# Designing a minibinder for a Ralstonia response regulator

The target is a putative two-component response regulator, a transcription regulator from Ralstonia solanacearum. Its sequence here may be just one domain of the protein.

Target: MLIAVVHPNIEEAAWMMRALRTEGYSAAHYANTREFLRSIKRDSHDLVMISDTASHVSLSKLPMLIRARLQQHTPLLLVGHNHDEDAVAAGLGAGADGYIALPISSALFAARVTALLRRVYPIRAARQTFMVGPYELNQREYRIKSR

Starting minibinder, 94 residues: GKVPVTFKINGKELTLDIDVDKDGKITVTATDPPIEVTKGKGELVLTVKFKDPNGKLEIYKVIIIPFEEDGKKYVLVVIRNKDNIVVDEKEVEQ

The site combines the target's helical residues R34, M64, L65, R67, A68 and R69 with its loop residues H56, V57, K61, L70 and Q71. It offers hydrophobic side chains amid positive charges, and the binder meets it with strands and loops.

Nothing here is measured: all structures and outcomes are computed predictions. Each round places mutations in the binder and compares the variant with the incumbent, the best design so far.

## Round 1: E43->M and V86->L

Strand residue E43 has no lasting target contact, while loop residue V86 rests against the target's R69 and makes a backbone hydrogen bond to Q71. What do methionine and leucine do here?

Result: The variant ranks better and becomes the incumbent, carrying both mutations forward. M43 lies against the target's M64, a hydrophobic pairing that may explain the gain, though neither mutation is tested alone. L86 only grazes the target's A68, R69 and Q71, and binder N84 now supplies a backbone hydrogen bond to Q71. Binder V78 loosens from A68, and binder R80 loses its bond to the target's R67 backbone.

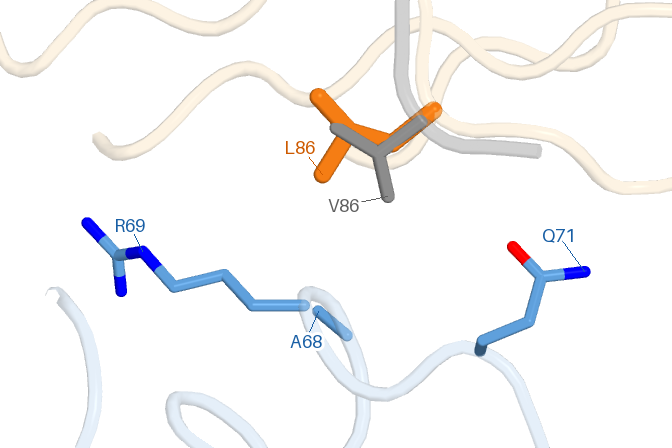
V86->L beside target A68, R69 and Q71, with the old side chain gray, the new one orange and target residues blue. Here and below, any dashes link polar atoms that lie close in one sampled model; the text goes by what most predictions agree on, which may be fewer bonds.

## Round 2: D70->S and L86->S

Loop residue D70 leans on the target's H56 and hydrogen-bonds to it; L86 brushes A68, R69 and Q71. How does serine fare at both positions?

Result: The predicted effect is strongly negative, and the incumbent stays. No reliable binding arrangement emerges, so new contacts cannot be read. Serine may be too short to reach H56 or to cover the surface beneath position 86.

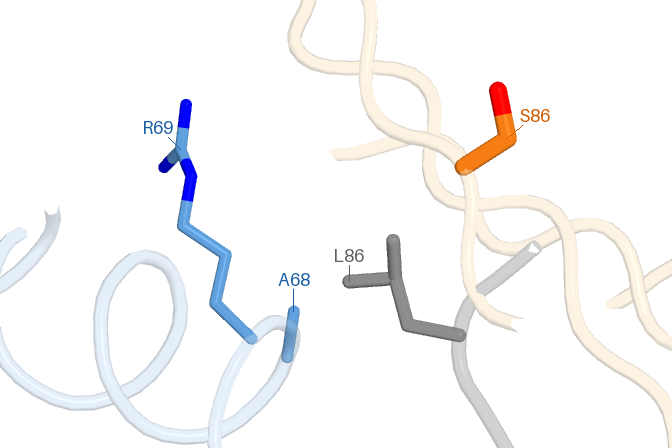
L86->S near target A68 and R69, with the variant overlaid on the incumbent's pose.

## Round 3: I65->D and L86->Y

Strand residue I65 sits against the target's M64 and L65, and L86 lightly meets A68, R69 and Q71. What follows from an acid at 65 and an aromatic ring at 86?

Result: The variant ranks far worse, with no dependable placement, and is dropped. Burying a charge against hydrophobic residues is a likely cost, although the tyrosine may also contribute.

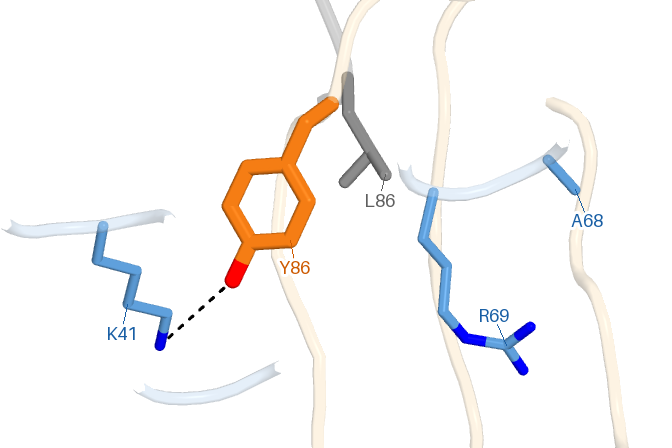
L86->Y with target K41, A68 and R69.

## Round 4: L86->I and E89->L

L86 skims the target around R69, while strand residue E89 lies along that arginine and forms a salt bridge with it. How do an isomer of leucine and an uncharged side chain compare?

Result: The modelled interface deteriorates sharply and the pose becomes uncertain, so the incumbent stands. Leucine cannot form the salt bridge, a plausible cause, but isoleucine's different branching could matter too.

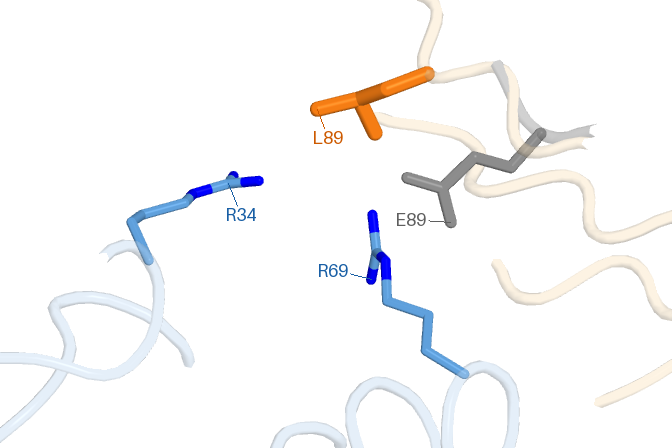
E89->L near target R34 and R69, superimposed on the incumbent's pose.

## Round 5: F67->L and R80->L

On neighboring strands, F67 nestles against the target's V57, K61 and L65, and R80 hydrogen-bonds to the backbone of A68 and L70. What happens when both become leucine?

Result: This variant is predicted to bind far worse and is set aside without a trustworthy pose. Leucine offers less surface than phenylalanine and lacks arginine's hydrogen-bond donors; either loss could be responsible.

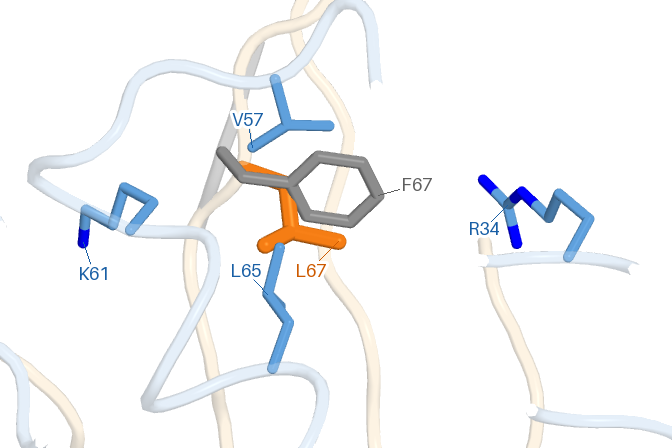
F67->L among target R34, V57, K61 and L65, placed in the incumbent's pose.

## Round 6: I65->L and I85->L

I65 contacts the target's M64 and L65, whereas loop residue I85 just brushes Q71. What is the effect of changing their branching while keeping their size?

Result: The design ranks much worse, its position on the target unresolved, and neither mutation is kept. The contacts do not explain so large a drop. Isoleucine's preference for strands may play a part at 65.

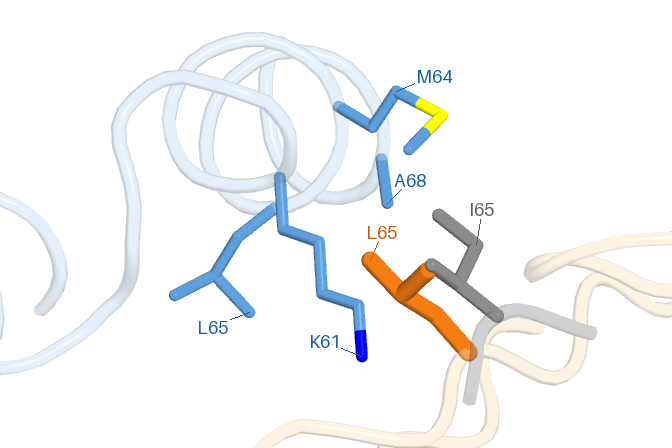
I65->L beside target K61, M64, L65 and A68.

## Round 7: E68->S and V78->M

Both strand residues make only glancing contact, E68 with the target's H56, V57 and S58, and V78 with A68. What comes of shortening one and lengthening the other?

Result: The predicted effect is large and negative, with no convincing complex, so the incumbent remains. Such faint contacts offer little explanation, though methionine might crowd the target's helix.

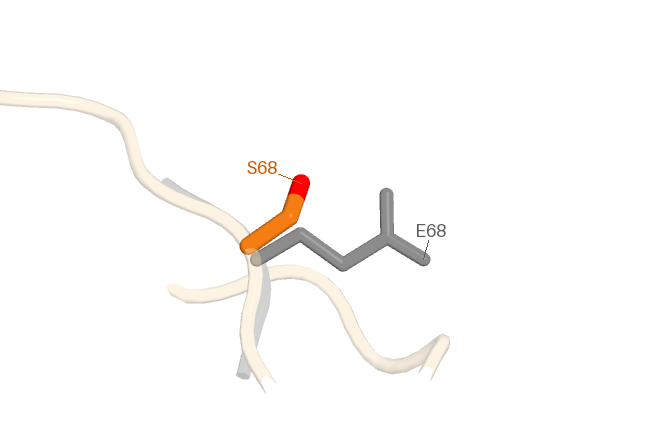
E68->S overlaid on the incumbent's pose, with no target residue near enough to draw.

## Round 8: E69->Y, R80->L and E89->K

Binder strand residue E69 forms a salt bridge with the target's R34 and touches H56 and V57. R80 bonds to the target's backbone, and E89 pairs with the target's R69. How does this redistribution of charge play out?

Result: The modelled interface deteriorates severely, leaving no firm pose, and the variant is discarded. Both acids are gone and lysine would face an arginine, so poorer charge matching is a reasonable inference. R80's hydrogen-bond donors are also missing.

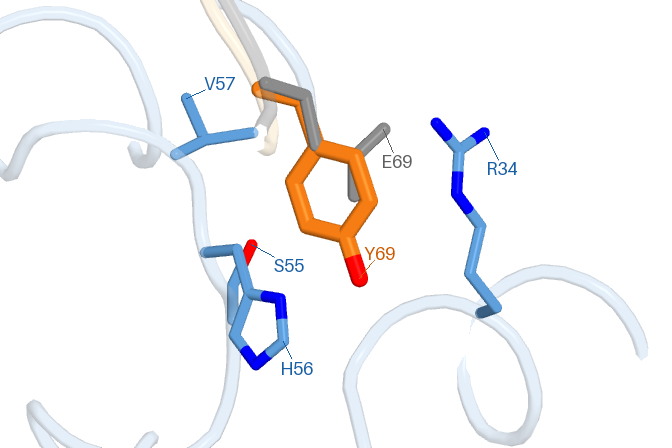
E69->Y near target R34, S55, H56 and V57, shown in the incumbent's pose.

## Round 9: E68->V, R80->K and E89->P

E68 grazes the target's H56 loop, R80 bonds to the backbone of A68 and L70, and E89 pairs with R69. What do valine, lysine and proline bring?

Result: The variant ranks far below the incumbent, which stays, and cannot be placed reliably. Proline removes an acid and may disrupt its strand. Lysine keeps the charge at 80 but lacks arginine's forked tip; its share of the damage is unknown.

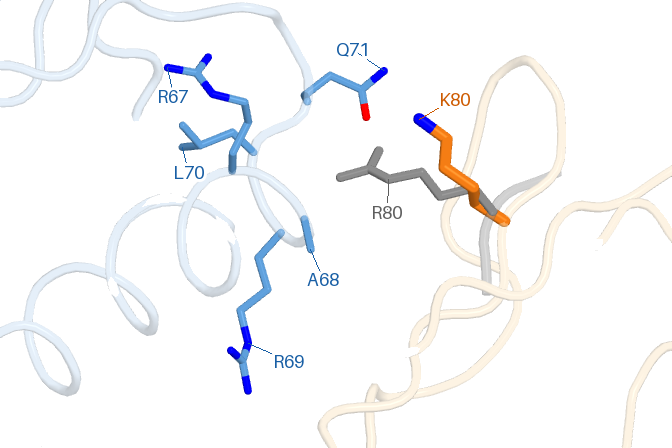
R80->K beside target R67, A68, R69, L70 and Q71, superimposed on the incumbent's pose.

## Round 10: E69->R, E89->D and E91->D

Binder E69 pairs with the target's R34, E89 with the target's R69, and strand residue E91 with both arginines. What if the first reverses charge and the others shorten?

Result: The design is predicted to bind much worse and is not retained. Both aspartates still form salt bridges with the target's R69, but D89 no longer lies along it and D91 misses R34. The binder's new R69 touches only V57, while binder V78 settles back against A68. The target's R34 thus loses its acidic partners and gains a like charge nearby, probably a major cost.

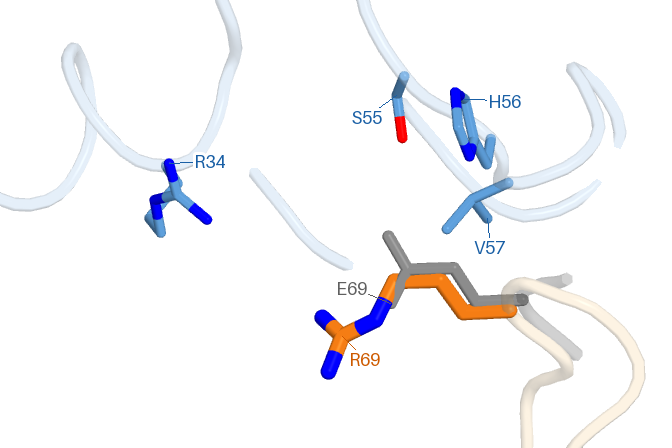
E69->R with target R34, S55, H56 and V57.

## Round 11: F67->W, E69->R and L86->P

F67 covers the target's V57, K61 and L65, E69 pairs with R34, and L86 brushes the region around Q71. How does the site respond to a larger ring, a reversed charge and a stiffer loop?

Result: The predicted effect is heavily negative, the docking is unsettled, and the incumbent holds. Repulsion from the target's R34 would fit round 10, but tryptophan's bulk or proline's rigidity could also interfere.

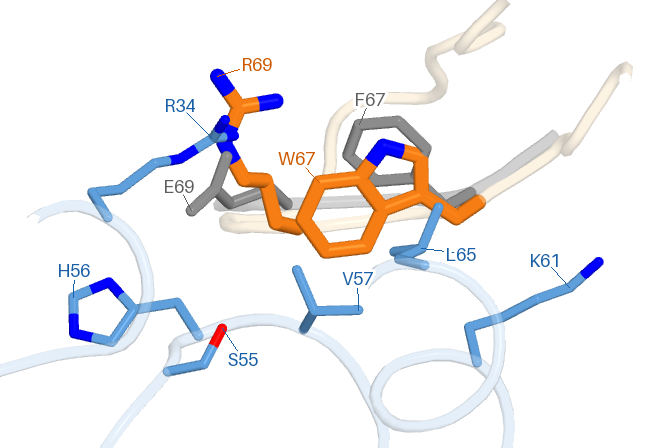
F67->W and E69->R near target R34, H56, V57, K61 and L65, overlaid on the incumbent's pose.

## Round 12: R80->M and N84->L

R80 hydrogen-bonds to the backbone of the target's A68 and L70, and loop residue N84 makes a backbone hydrogen bond to Q71. What do hydrophobic replacements do?

Result: The variant ranks far worse, lacks a credible pose and is dropped. Methionine's side chain cannot donate hydrogen bonds to the carbonyls at the end of the target's helix, and leucine may reshape the binder's loop.

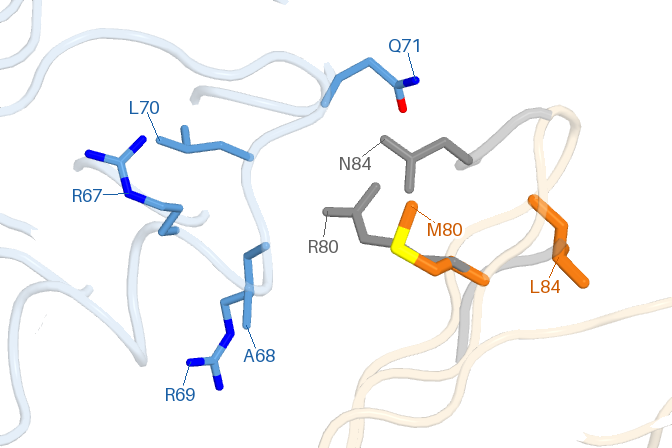
R80->M and N84->L beside target R67, A68, R69, L70 and Q71, placed in the incumbent's pose.

## Round 13: V78->Y and N84->H

V78 lies just within reach of the target's A68, and N84 has its backbone bond to Q71. How do two rings fare here?

Result: The modelled interface deteriorates greatly, with no well-defined placement, so the incumbent continues. As with methionine in round 7, a larger residue at 78 may lack room, although histidine's effect cannot be separated out.

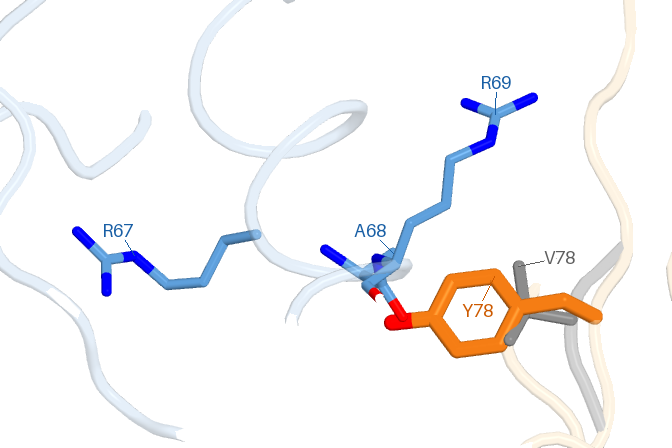
V78->Y near target R67, A68 and R69, shown in the incumbent's pose.

## Round 14: I65->T, D70->S and R80->G

I65 rests on the target's M64 and L65, D70 bonds to H56, and R80 bonds to the backbone of A68 and L70. What happens when all three shrink?

Result: The variant is predicted to bind far worse and is rejected, its pose in doubt. Threonine keeps isoleucine's branching but offers less hydrophobic surface, and the other mutations probably weaken hydrogen bonding on either side.

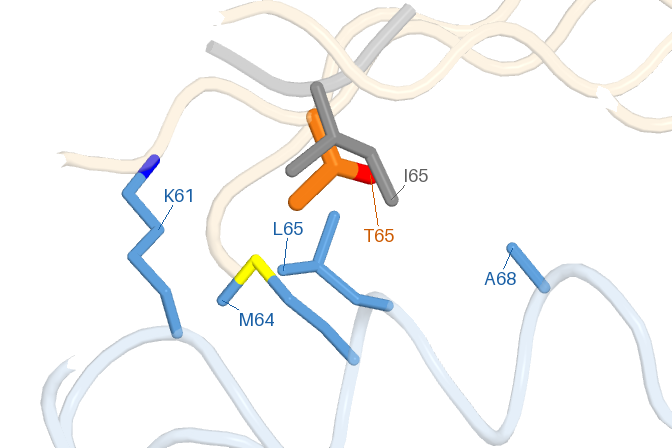
I65->T beside target K61, M64, L65 and A68, superimposed on the incumbent's pose.

## Round 15: E68->L, L76->Q and E91->N

E68 skims the target's H56 loop, strand residue L76 presses against the target's L65 and R69, and E91 bridges R34 and R69. What follows from a leucine and two amides?

Result: The design ranks much worse and yields no dependable complex, leaving the incumbent in place. Glutamine puts a polar group into a hydrophobic contact and asparagine cannot form salt bridges, so either could account for the decline.

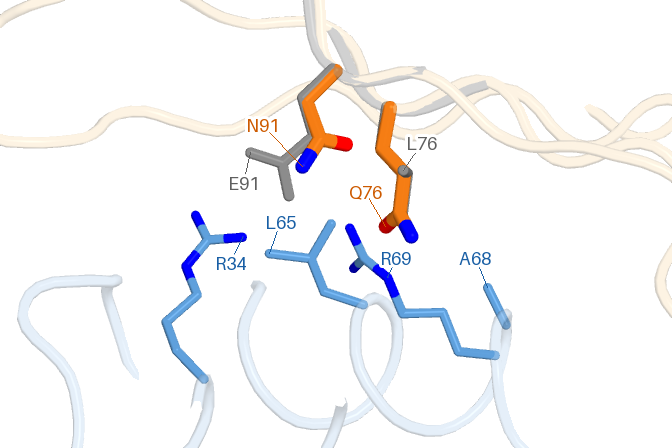
L76->Q and E91->N near target R34, L65, A68 and R69, overlaid on the incumbent's pose.

## Round 16: K25->N, K41->P and V45->I

Binder K25 and V45 lie in strands and binder K41 in a loop, all without sustained target contact. What difference do mutations here make?

Result: The predicted effect is positive, and this variant becomes the incumbent. P41 grazes the target's M64, while N25 and I45 stay out of contact, so contacts explain little. Proline may steady the loop beside binder G42, and losing two lysines may suit a positively charged site, but no single mutation can be credited.

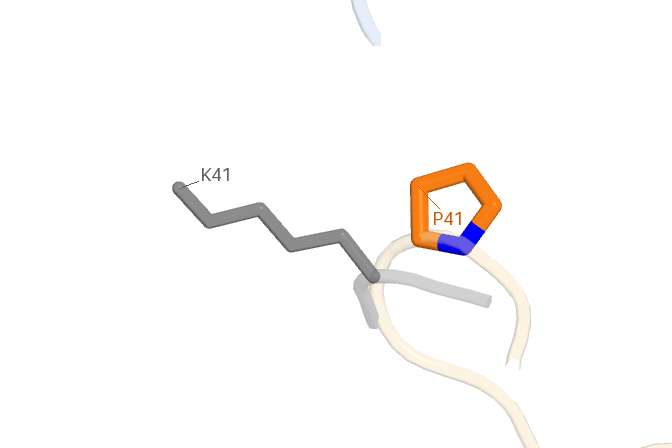
K41->P, with no target residue close enough to be drawn.

## The final design

The best design overall is that of round 16. It carries K25->N, K41->P, E43->M, V45->I and V86->L, ranks better than the start and has a confidently predicted interface, in which L86 now rests against the target's R69.

Final sequence: GKVPVTFKINGKELTLDIDVDKDGNITVTATDPPIEVTKGPGMLILTVKFKDPNGKLEIYKVIIIPFEEDGKKYVLVVIRNKDNILVDEKEVEQ

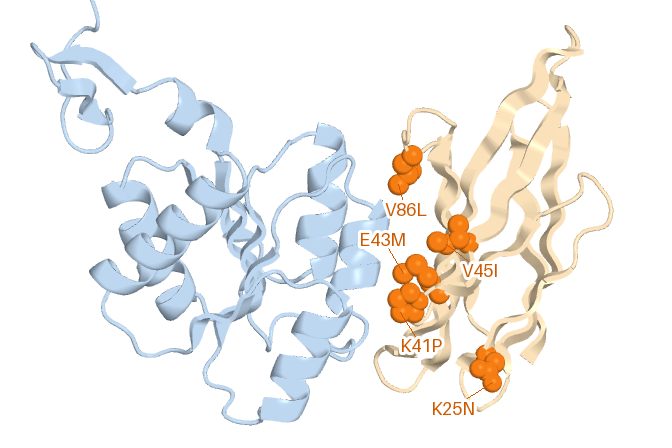
The final complex, with the target pale blue, the binder pale orange and side chains that differ from the start as orange spheres.

## What this target wants

The predictions favor a hydrophobic center, with binder I65, F67 and L76 covering the target's V57, M64 and L65, and M43 extending the contact with M64. Around it they favor glutamates at binder positions 69, 89 and 91, long enough to pair with the target's R34 and R69.

The favored designs also keep D70 for the target's H56, R80 for the backbone of A68 and L70, and L86 beside R69. Backbone hydrogen bonds link binder G42 and P66 to the target's K61, and binder N84 to Q71, so local shape probably matters too.

The predictions argue against polar residues in the center, shortened or reversed acids facing the arginines, extra bulk at binder position 78 and replacing R80. Even conservative swaps appear in variants that rank far worse, while the gains come mostly with mutations at positions that begin out of contact. Because every round combines mutations, each single-position preference remains an inference.